Researcher: How does a small helical binder cover a surface that mixes greasy side chains, exposed backbone and charges of both signs? The target is a cupin domain-containing protein from Streptosporangiaceae, and the minibinder has 69 residues.

Target sequence: MVVREAETEILTVAQVTGRLYADSSQVGGALSAQRITLGQGASGASPHHHTRASELFYVLQGAAEILTGDRVLTAEQGDLVVVPPRAVHAFAAAPGTEADLLVVVTPGIERFEYFRQLQRVAKGEAALESILDTQDLYDNHFDENQVWQQHLLRRARPFPVSVSSRGAGEGPGRMSRA

Starting binder: SEMDRLQKELIKALQAGDEEAAKKGARDIYDLLRRKGYTPRFARQLLAIALVLLGKDATFNADIYREFM

Modelled complex:
Amino acid sequence: MVVREAETEILTVAQVTGRLYADSSQVGGALSAQRITLGQGASGASPHHHTRASELFYVLQGAAEILTGDRVLTAEQGDLVVVPPRAVHAFAAAPGTEADLLVVVTPGIERFEYFRQLQRVAKGEAALESILDTQDLYDNHFDENQVWQQHLLRRARPFPVSVSSRGAGEGPGRMSRA
Amino acid sequence: SEMDRLQKELIKALQAGDEEAAKKGARDIYDLLRRKGYTPRFARQLLAIALVLLGKDATFNADIYREFM
Repeated sequence: MVVREAETEILTVAQVTGRLYADSSQVGGALSAQRITLGQGASGASPHHHTRASELFYVLQGAAEILTGDRVLTAEQGDLVVVPPRAVHAFAAAPGTEADLLVVVTPGIERFEYFRQLQRVAKGEAALESILDTQDLYDNHFDENQVWQQHLLRRARPFPVSVSSRGAGEGPGRMSRA
Repeated sequence: SEMDRLQKELIKALQAGDEEAAKKGARDIYDLLRRKGYTPRFARQLLAIALVLLGKDATFNADIYREFM
């Protein structure tokens, strides 16, 4: 089987472009594959996990920040990151750069319709609530994650909050809350 | 429906980069979800997903989301 890039379905959501290569049913459940292109500084996915599938990220161009479990990694062109089942993950383009990623889940999740639904929601054509209704269907379970949230907030500051002589209280503490 | 109207308002605010309107839109949706019986956690998760899908910048999105943590 060969999938030509020019024949892929293209989905666009804000600064994110998805190219849909193979859904799970097209390859007997072995994997699903898409290419995800993130504009400069753009978020890719909120924190979530899969119960049965590993998710592989290969950086084709630029750099991505990837939450894997309880830490954030920077992956650059040519790097491969594999997130095992049940590990919480999220990703974004690294500050000041774009990120172009091959993304593969194995074993496959039949999820191209999930991506189509995300685009409908982004266009105001479907209800936001519908995304939470399909977590079991797409094995895509959203997680609240403080490590990721605090990381994204630190990207906005020119200096670390700890440079200021503040206690564990209200100042920098707003950035560390769940 | 009221949710449909609030979603469209949030989309407009995020696309415009209007921080005050986006914070208001996010608060209005959160309050509606809470009135519908969603837990604080689920309401925050929906908002986090919406900010990723509709917002242009990860830092801007995180700043809006901070109000709900």

Modeller: It has to bury nonpolar surface while giving polar groups partners to replace water. Every structure and binding change here is a computational prediction, not a measurement.

Researcher: The first trial is Y38L/M69G. In the binder's loops, Tyr38 grazes target Glu129 and Met69 rests on target Gln149. What happens?

Modeller: Predicted affinity is far lower, so the start remains the working design. Leu38 only brushes target Leu132, and Gly69 has no lasting contact. Stripping away the side chain at 69 may cost packing, but either mutation could be responsible.

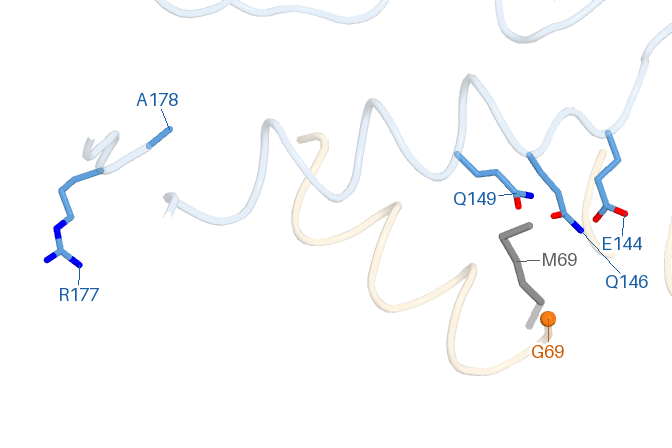
M69G near target Glu144, Gln146 and Gln149, with the old side chain gray, the new one orange and target residues blue. Throughout, dashed lines are the polar contacts of just the one model drawn; a bond that most other predictions lack is treated as absent in the text.

Researcher: What about L46N/V52H, in helix 3? Binder Leu46 lies against target Leu128, Glu129 and Leu132, and Val52 against target Ser43.

Modeller: Predicted affinity is about the same, and neither is kept. Asn46 retains only target Leu132, while His52 spreads along target Ser43 through Ser46 and hydrogen-bonds to the Gly44 backbone. A gain at one position may offset a loss at the other.

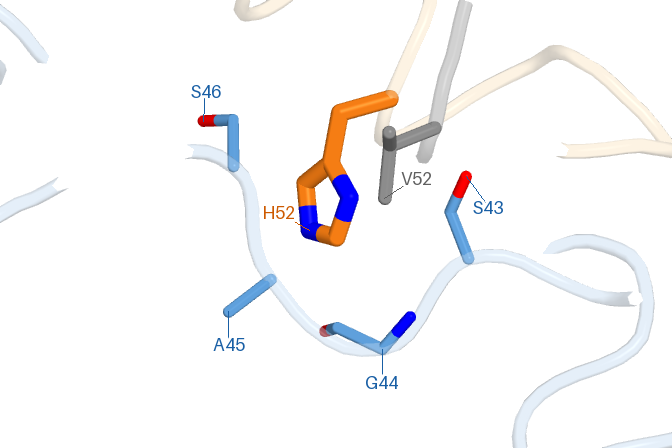
V52H beside target Ser43, Gly44, Ala45 and Ser46.

Researcher: Next is D4I/R66K. Binder Asp4, in helix 1, has no steady partner. Arg66, in helix 4, touches target Leu153 and sits near target Arg157.

Modeller: This pair is predicted to stabilize the complex and enters the working design. Ile4 covers target Gly124, Ala126 and Ala127, and binder Met3 gains target Ala127 and Leu128. Lys66 keeps Leu153 without the close approach to Arg157. Added burial and reduced repulsion could both contribute.

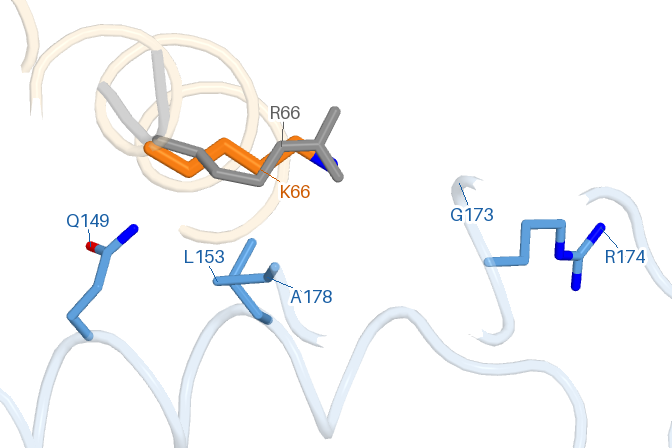
R66K with target Gln149 and Leu153.

Researcher: And F42Y/K66H, where binder Phe42 meets target Leu132 and Lys66 meets target Leu153?

Modeller: Predicted affinity barely moves, so the working design stands. Both replacements keep those partners, though binder Ile4 loses target Ala127 and binder Ala62 loses Leu153. Neither new ring seems to add anything useful.

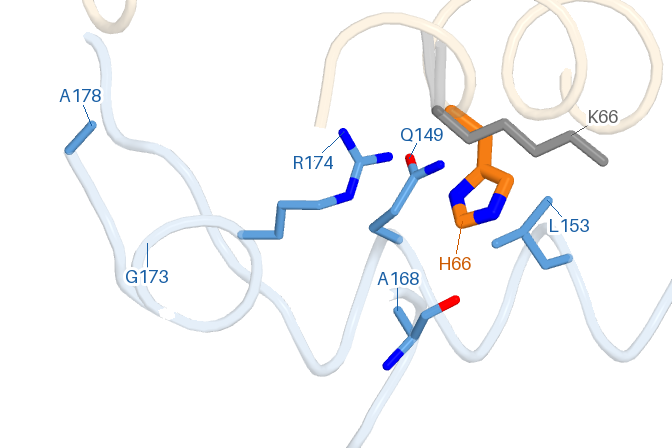
K66H with target Gln149 and Leu153.

Researcher: T59D/Y65F alters helix 4. Thr59 hydrogen-bonds to target Arg155 and touches Ala156 beside it; Tyr65 hydrogen-bonds to target Glu144 and leans on target Gln149.

Modeller: The complex is predicted to be about as stable, and the pair is set aside. Asp59 lies against Arg155 and Ala156, and Phe65 stays on Gln149. Both hydrogen bonds disappear, suggesting that neither hydroxyl is essential.

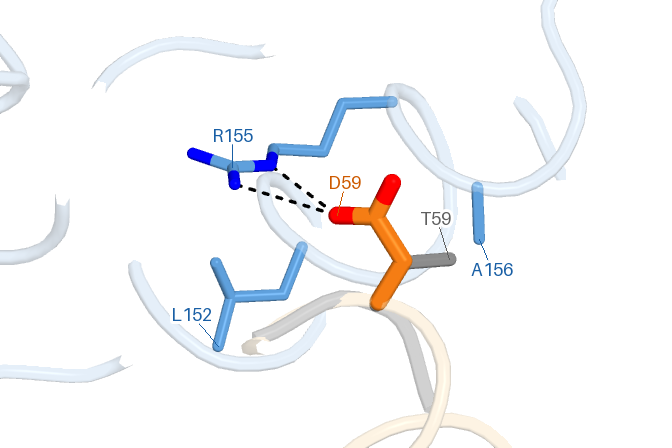
T59D near target Leu152, Arg155 and Ala156.

Researcher: How does R41E/R44K fare? In helix 3, Arg41 skims target Glu144, while Arg44 forms a salt bridge with it.

Modeller: It is predicted to destabilize the complex, so both arginines stay. Lys44 preserves the bridge, Glu41 finds no steady partner, and binder Met3 loses target Glu129. An acid near Glu144 may be repelled, or lysine may pair less well than arginine's broad guanidinium group.

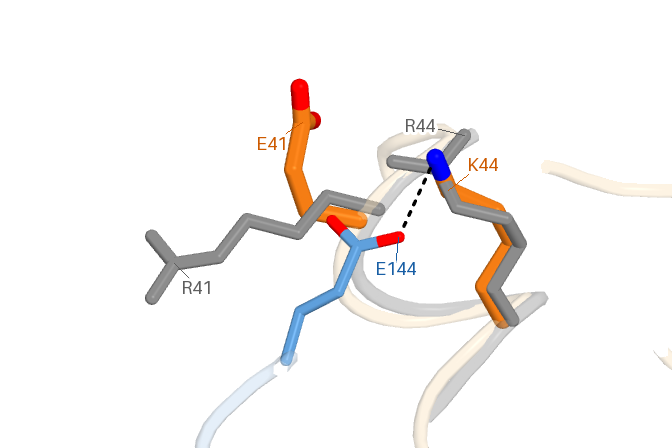
R41E/R44K with target Glu144.

Researcher: Take L46I/L53W. Binder Leu46 contacts target Leu128, Glu129 and Leu132, and Leu53 nestles among target Val13, Leu118 and Val121.

Modeller: Predicted affinity is lower, and the leucines remain. Ile46 loses Glu129, and Trp53 trades Val121 for target Val16. A salt bridge appears between binder Asp63 and target Arg157, apparently without compensating. These nonpolar patches may fit leucine better than a beta-branched or much bulkier side chain.

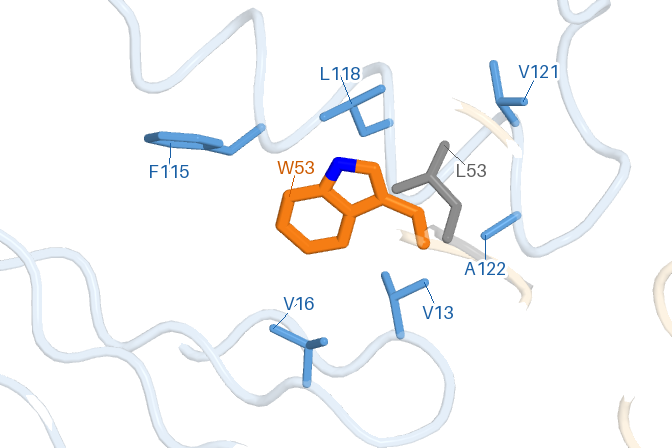
L53W among target Val13, Val16, Leu118 and Val121.

Researcher: Then comes Q45K/D63R. Binder Gln45 rests on target Phe142 and hydrogen-bonds to its backbone, while Asp63 hardly reaches target Leu153.

Modeller: Predicted affinity is higher, and both mutations join the working design. Lys45 and Arg63 make much the same contacts as their predecessors, and binder Ile4 loses target Ala127. The contacts do not explain this gain.

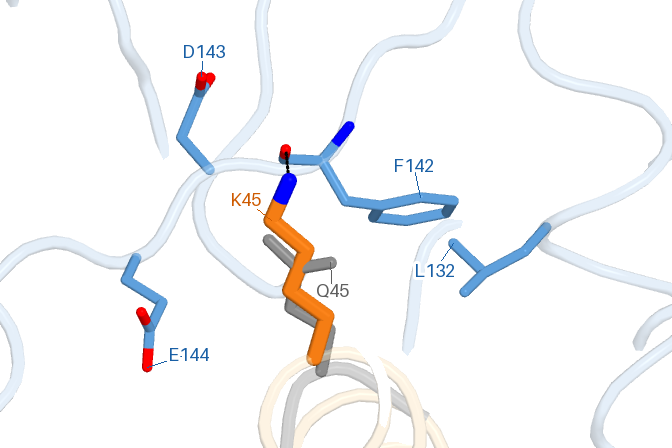
Q45K beside target Phe142, Asp143 and Glu144.

Researcher: I11K/K45I replaces that same Lys45, with its hold on target Phe142, along with Ile11 in helix 1, which just brushes target Ala122. What follows?

Modeller: Together they are predicted to stabilize the complex, and both are carried forward. Lys11 hydrogen-bonds to the Ala122 backbone. Ile45 gives up its hydrogen bond but lies across target Phe142, Asp143 and Glu144, and binder Ile49 gains target Leu128. The new bond, the broader packing or both may account for it.

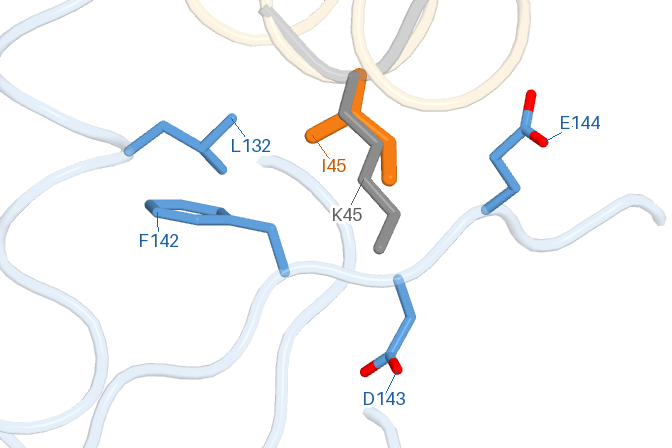
K45I beside target Phe142, Asp143 and Glu144.

Researcher: What of K56P/M69Q, in the binder's loops? Lys56 touches target Gln15, and Met69 now only grazes target Glu144 and Gln146.

Modeller: Predicted affinity is essentially unchanged, so neither is adopted. Pro56 adds a hydrogen bond from its backbone to Gln15, and Gln69 makes one to Gln146. Such bonds may do little more than replace those to water.

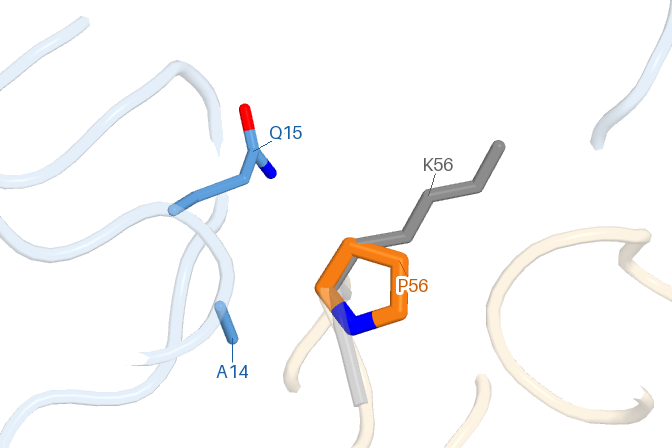
K56P next to target Ala14 and Gln15.

Researcher: In F42A/T59E, binder Phe42 starts against target Leu132, and Thr59 starts hydrogen-bonded to target Arg155.

Modeller: Predicted stability holds level, and the working design is unchanged. Ala42 scarcely reaches Leu132, while Glu59 forms a salt bridge with Arg155 and touches target Ala156. Binder Tyr38 and Val52 also lose some packing. Either the bridge balances those losses, or neither position matters much.

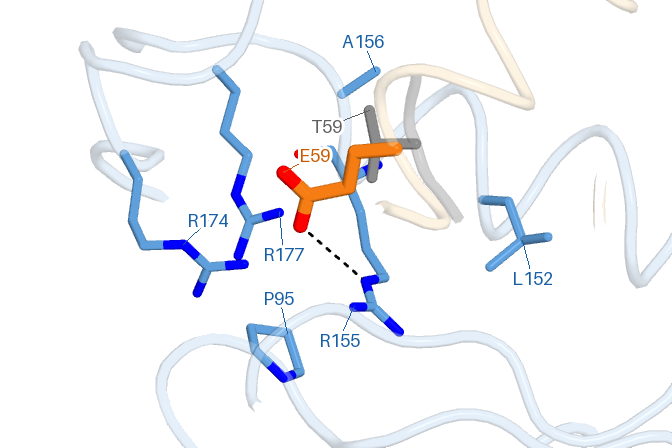
T59E near target Leu152, Arg155 and Ala156.

Researcher: Consider M3H/I49Y. Binder Met3 covers target Ala127 and Leu128, and Ile49, in helix 3, sits against target Leu128, Ile131 and Phe142.

Modeller: That combination is predicted to destabilize the complex and is dropped. His3 hydrogen-bonds to target Glu129 and Tyr49 to the target Ser46 backbone, but both lose Leu128. Binder Gln7 and Ala48 each lose a hydrogen bond too. The new polar contacts probably cannot repay the lost nonpolar packing.

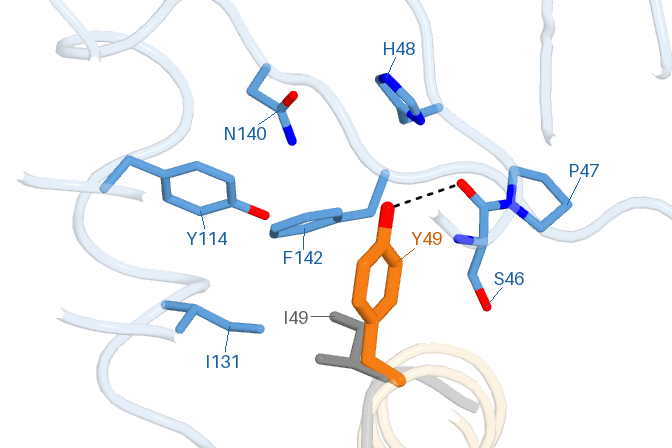
I49Y among target Ser46, Ile131 and Phe142.

Researcher: And K56P/T59S, with binder Lys56 on target Gln15 and Thr59 bonded to target Arg155?

Modeller: There is no appreciable change in predicted affinity, and neither is retained. Pro56 again adds its backbone bond to Gln15, while Ser59 keeps the Arg155 bond and touches target Ala156. Both positions appear tolerant.

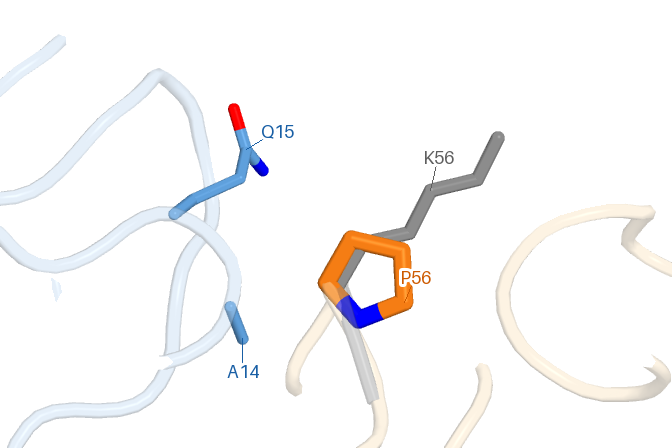
K56P with target Ala14 and Gln15.

Researcher: F42K/A48E puts charges on helix 3, where Phe42 contacts target Leu132 and the Ala48 backbone hydrogen-bonds to target Ser46.

Modeller: Predicted affinity stays similar, so the working design stands. Lys42 still lies on Leu132, presumably through its hydrocarbon stem. Glu48 touches Ser46 and bonds to target Gln149, but binder Ala62 and Tyr65 lose their hydrogen bonds. It looks like an even exchange.

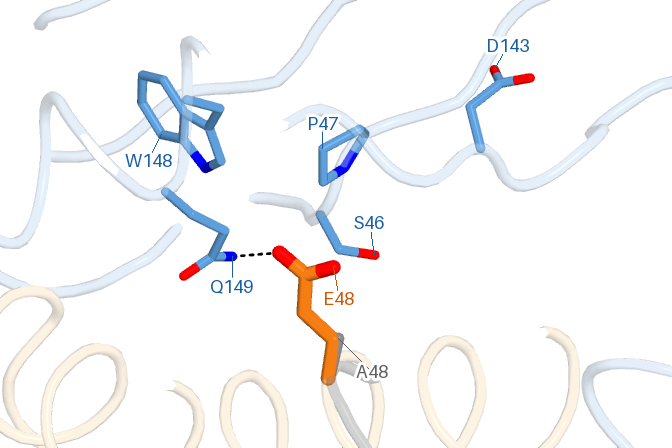
A48E near target Ser46, Asp143 and Gln149.

Researcher: What does Y65M/M69Q do? Binder Tyr65 bonds to target Glu144 and leans on target Gln149, while Met69 skims target Glu144 and Gln146.

Modeller: It is predicted neither to stabilize nor to destabilize the complex noticeably, and is left out. Met65 keeps only Gln149, Gln69 bonds to Gln146, and binder Ala48 and Val52 lose contacts with target Ser46. Again the tyrosine hydroxyl seems dispensable.

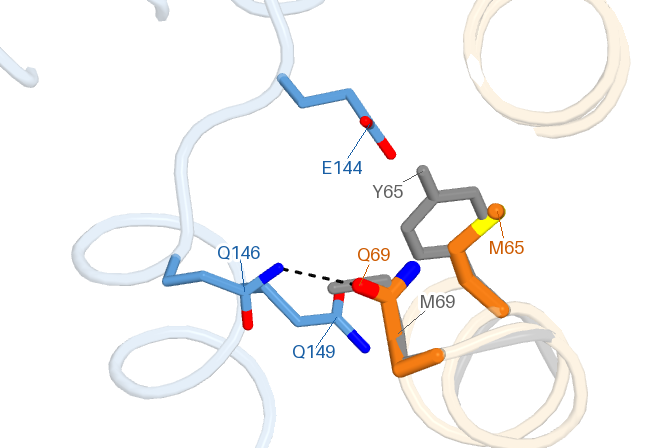
Y65M/M69Q with target Glu144, Gln146 and Gln149.

Researcher: In helix 1 there is I4L/Q7M. Ile4 touches target Gly124 and Ala126. Gln7 hydrogen-bonds to the target backbone at Val121, Ala126 and Leu128, and lies against Ala127 and Leu128.

Modeller: Predicted affinity is about equal, and the pair is not kept. Leu4 retains only Gly124, and Met7 only the packing against Leu128, while binder Leu33 gains target Glu129. The contacts leave it unclear why losing those bonds costs so little.

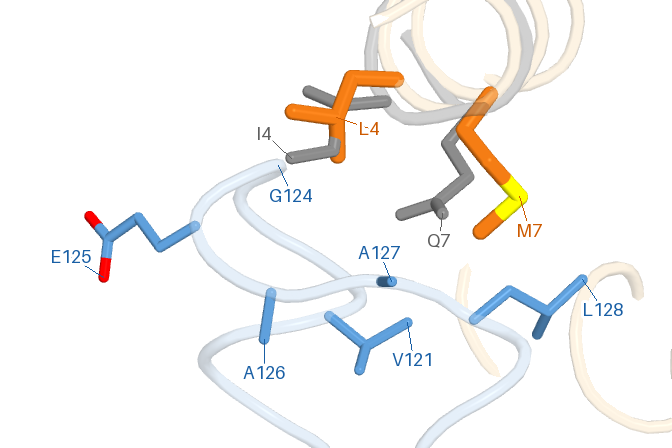
I4L/Q7M near target Val121, Gly124, Ala126, Ala127 and Leu128.

Researcher: How about Q15R/F42K? The binder's own Gln15, in helix 1, grazes target Ala14, and Phe42 rests on target Leu132.

Modeller: Predicted affinity hardly shifts, so neither is adopted. Arg15 remains at the fringe of Ala14 and Lys42 keeps Leu132. Binder Arg41 gains packing, while binder Tyr38 and Val52 lose some. Position 42 apparently needs no aromatic ring.

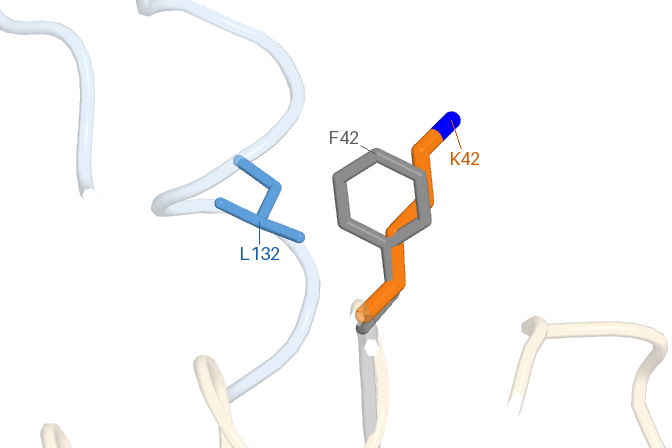
F42K beside target Leu132.

Researcher: Which design comes out best overall?

Modeller: The working design reached with I11K/K45I. It differs from the start by D4I/I11K/Q45I/D63R/R66K, and its predicted affinity is far higher, with a confidently modelled interface.

Its sequence: SEMIRLQKELKKALQAGDEEAAKKGARDIYDLLRRKGYTPRFARILLAIALVLLGKDATFNARIYKEFM

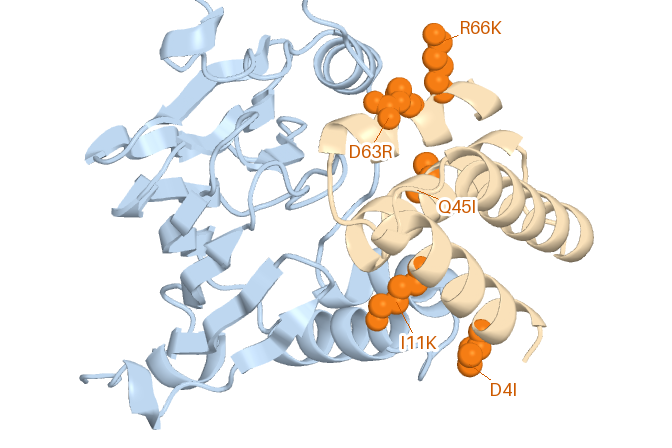
The whole final complex, with the target pale blue, the binder pale orange and side chains that differ from the start as orange spheres.

Researcher: So what does this target want from a binder?

Modeller: The predictions favor an aliphatic face on helix 3: Ile45 on target Phe142, Leu46 and Ile49 around target Leu128, and Leu53 against target Val13, Leu118 and Val121. They also favor keeping binder Arg41 and Arg44 near target Glu144. Helix 1 does well with nonpolar side chains at 3 and 4 and a lysine at 11 reaching the target Ala122 backbone. Helix 4 carries Arg63 and Lys66 near target Leu153, although Arg63 has no evident role. Binder positions 42, 56, 59 and 65 look permissive, and extra hydrogen bonds do not reliably raise predicted affinity.

Because the mutations come in pairs, individual roles remain inferences. With that caution, the predictions argue against large aromatics at binder positions 49 and 53, an acid at 41 with lysine at 44, leucine at 38 with glycine at 69, and pulling both Met3 and Ile49 away from target Leu128.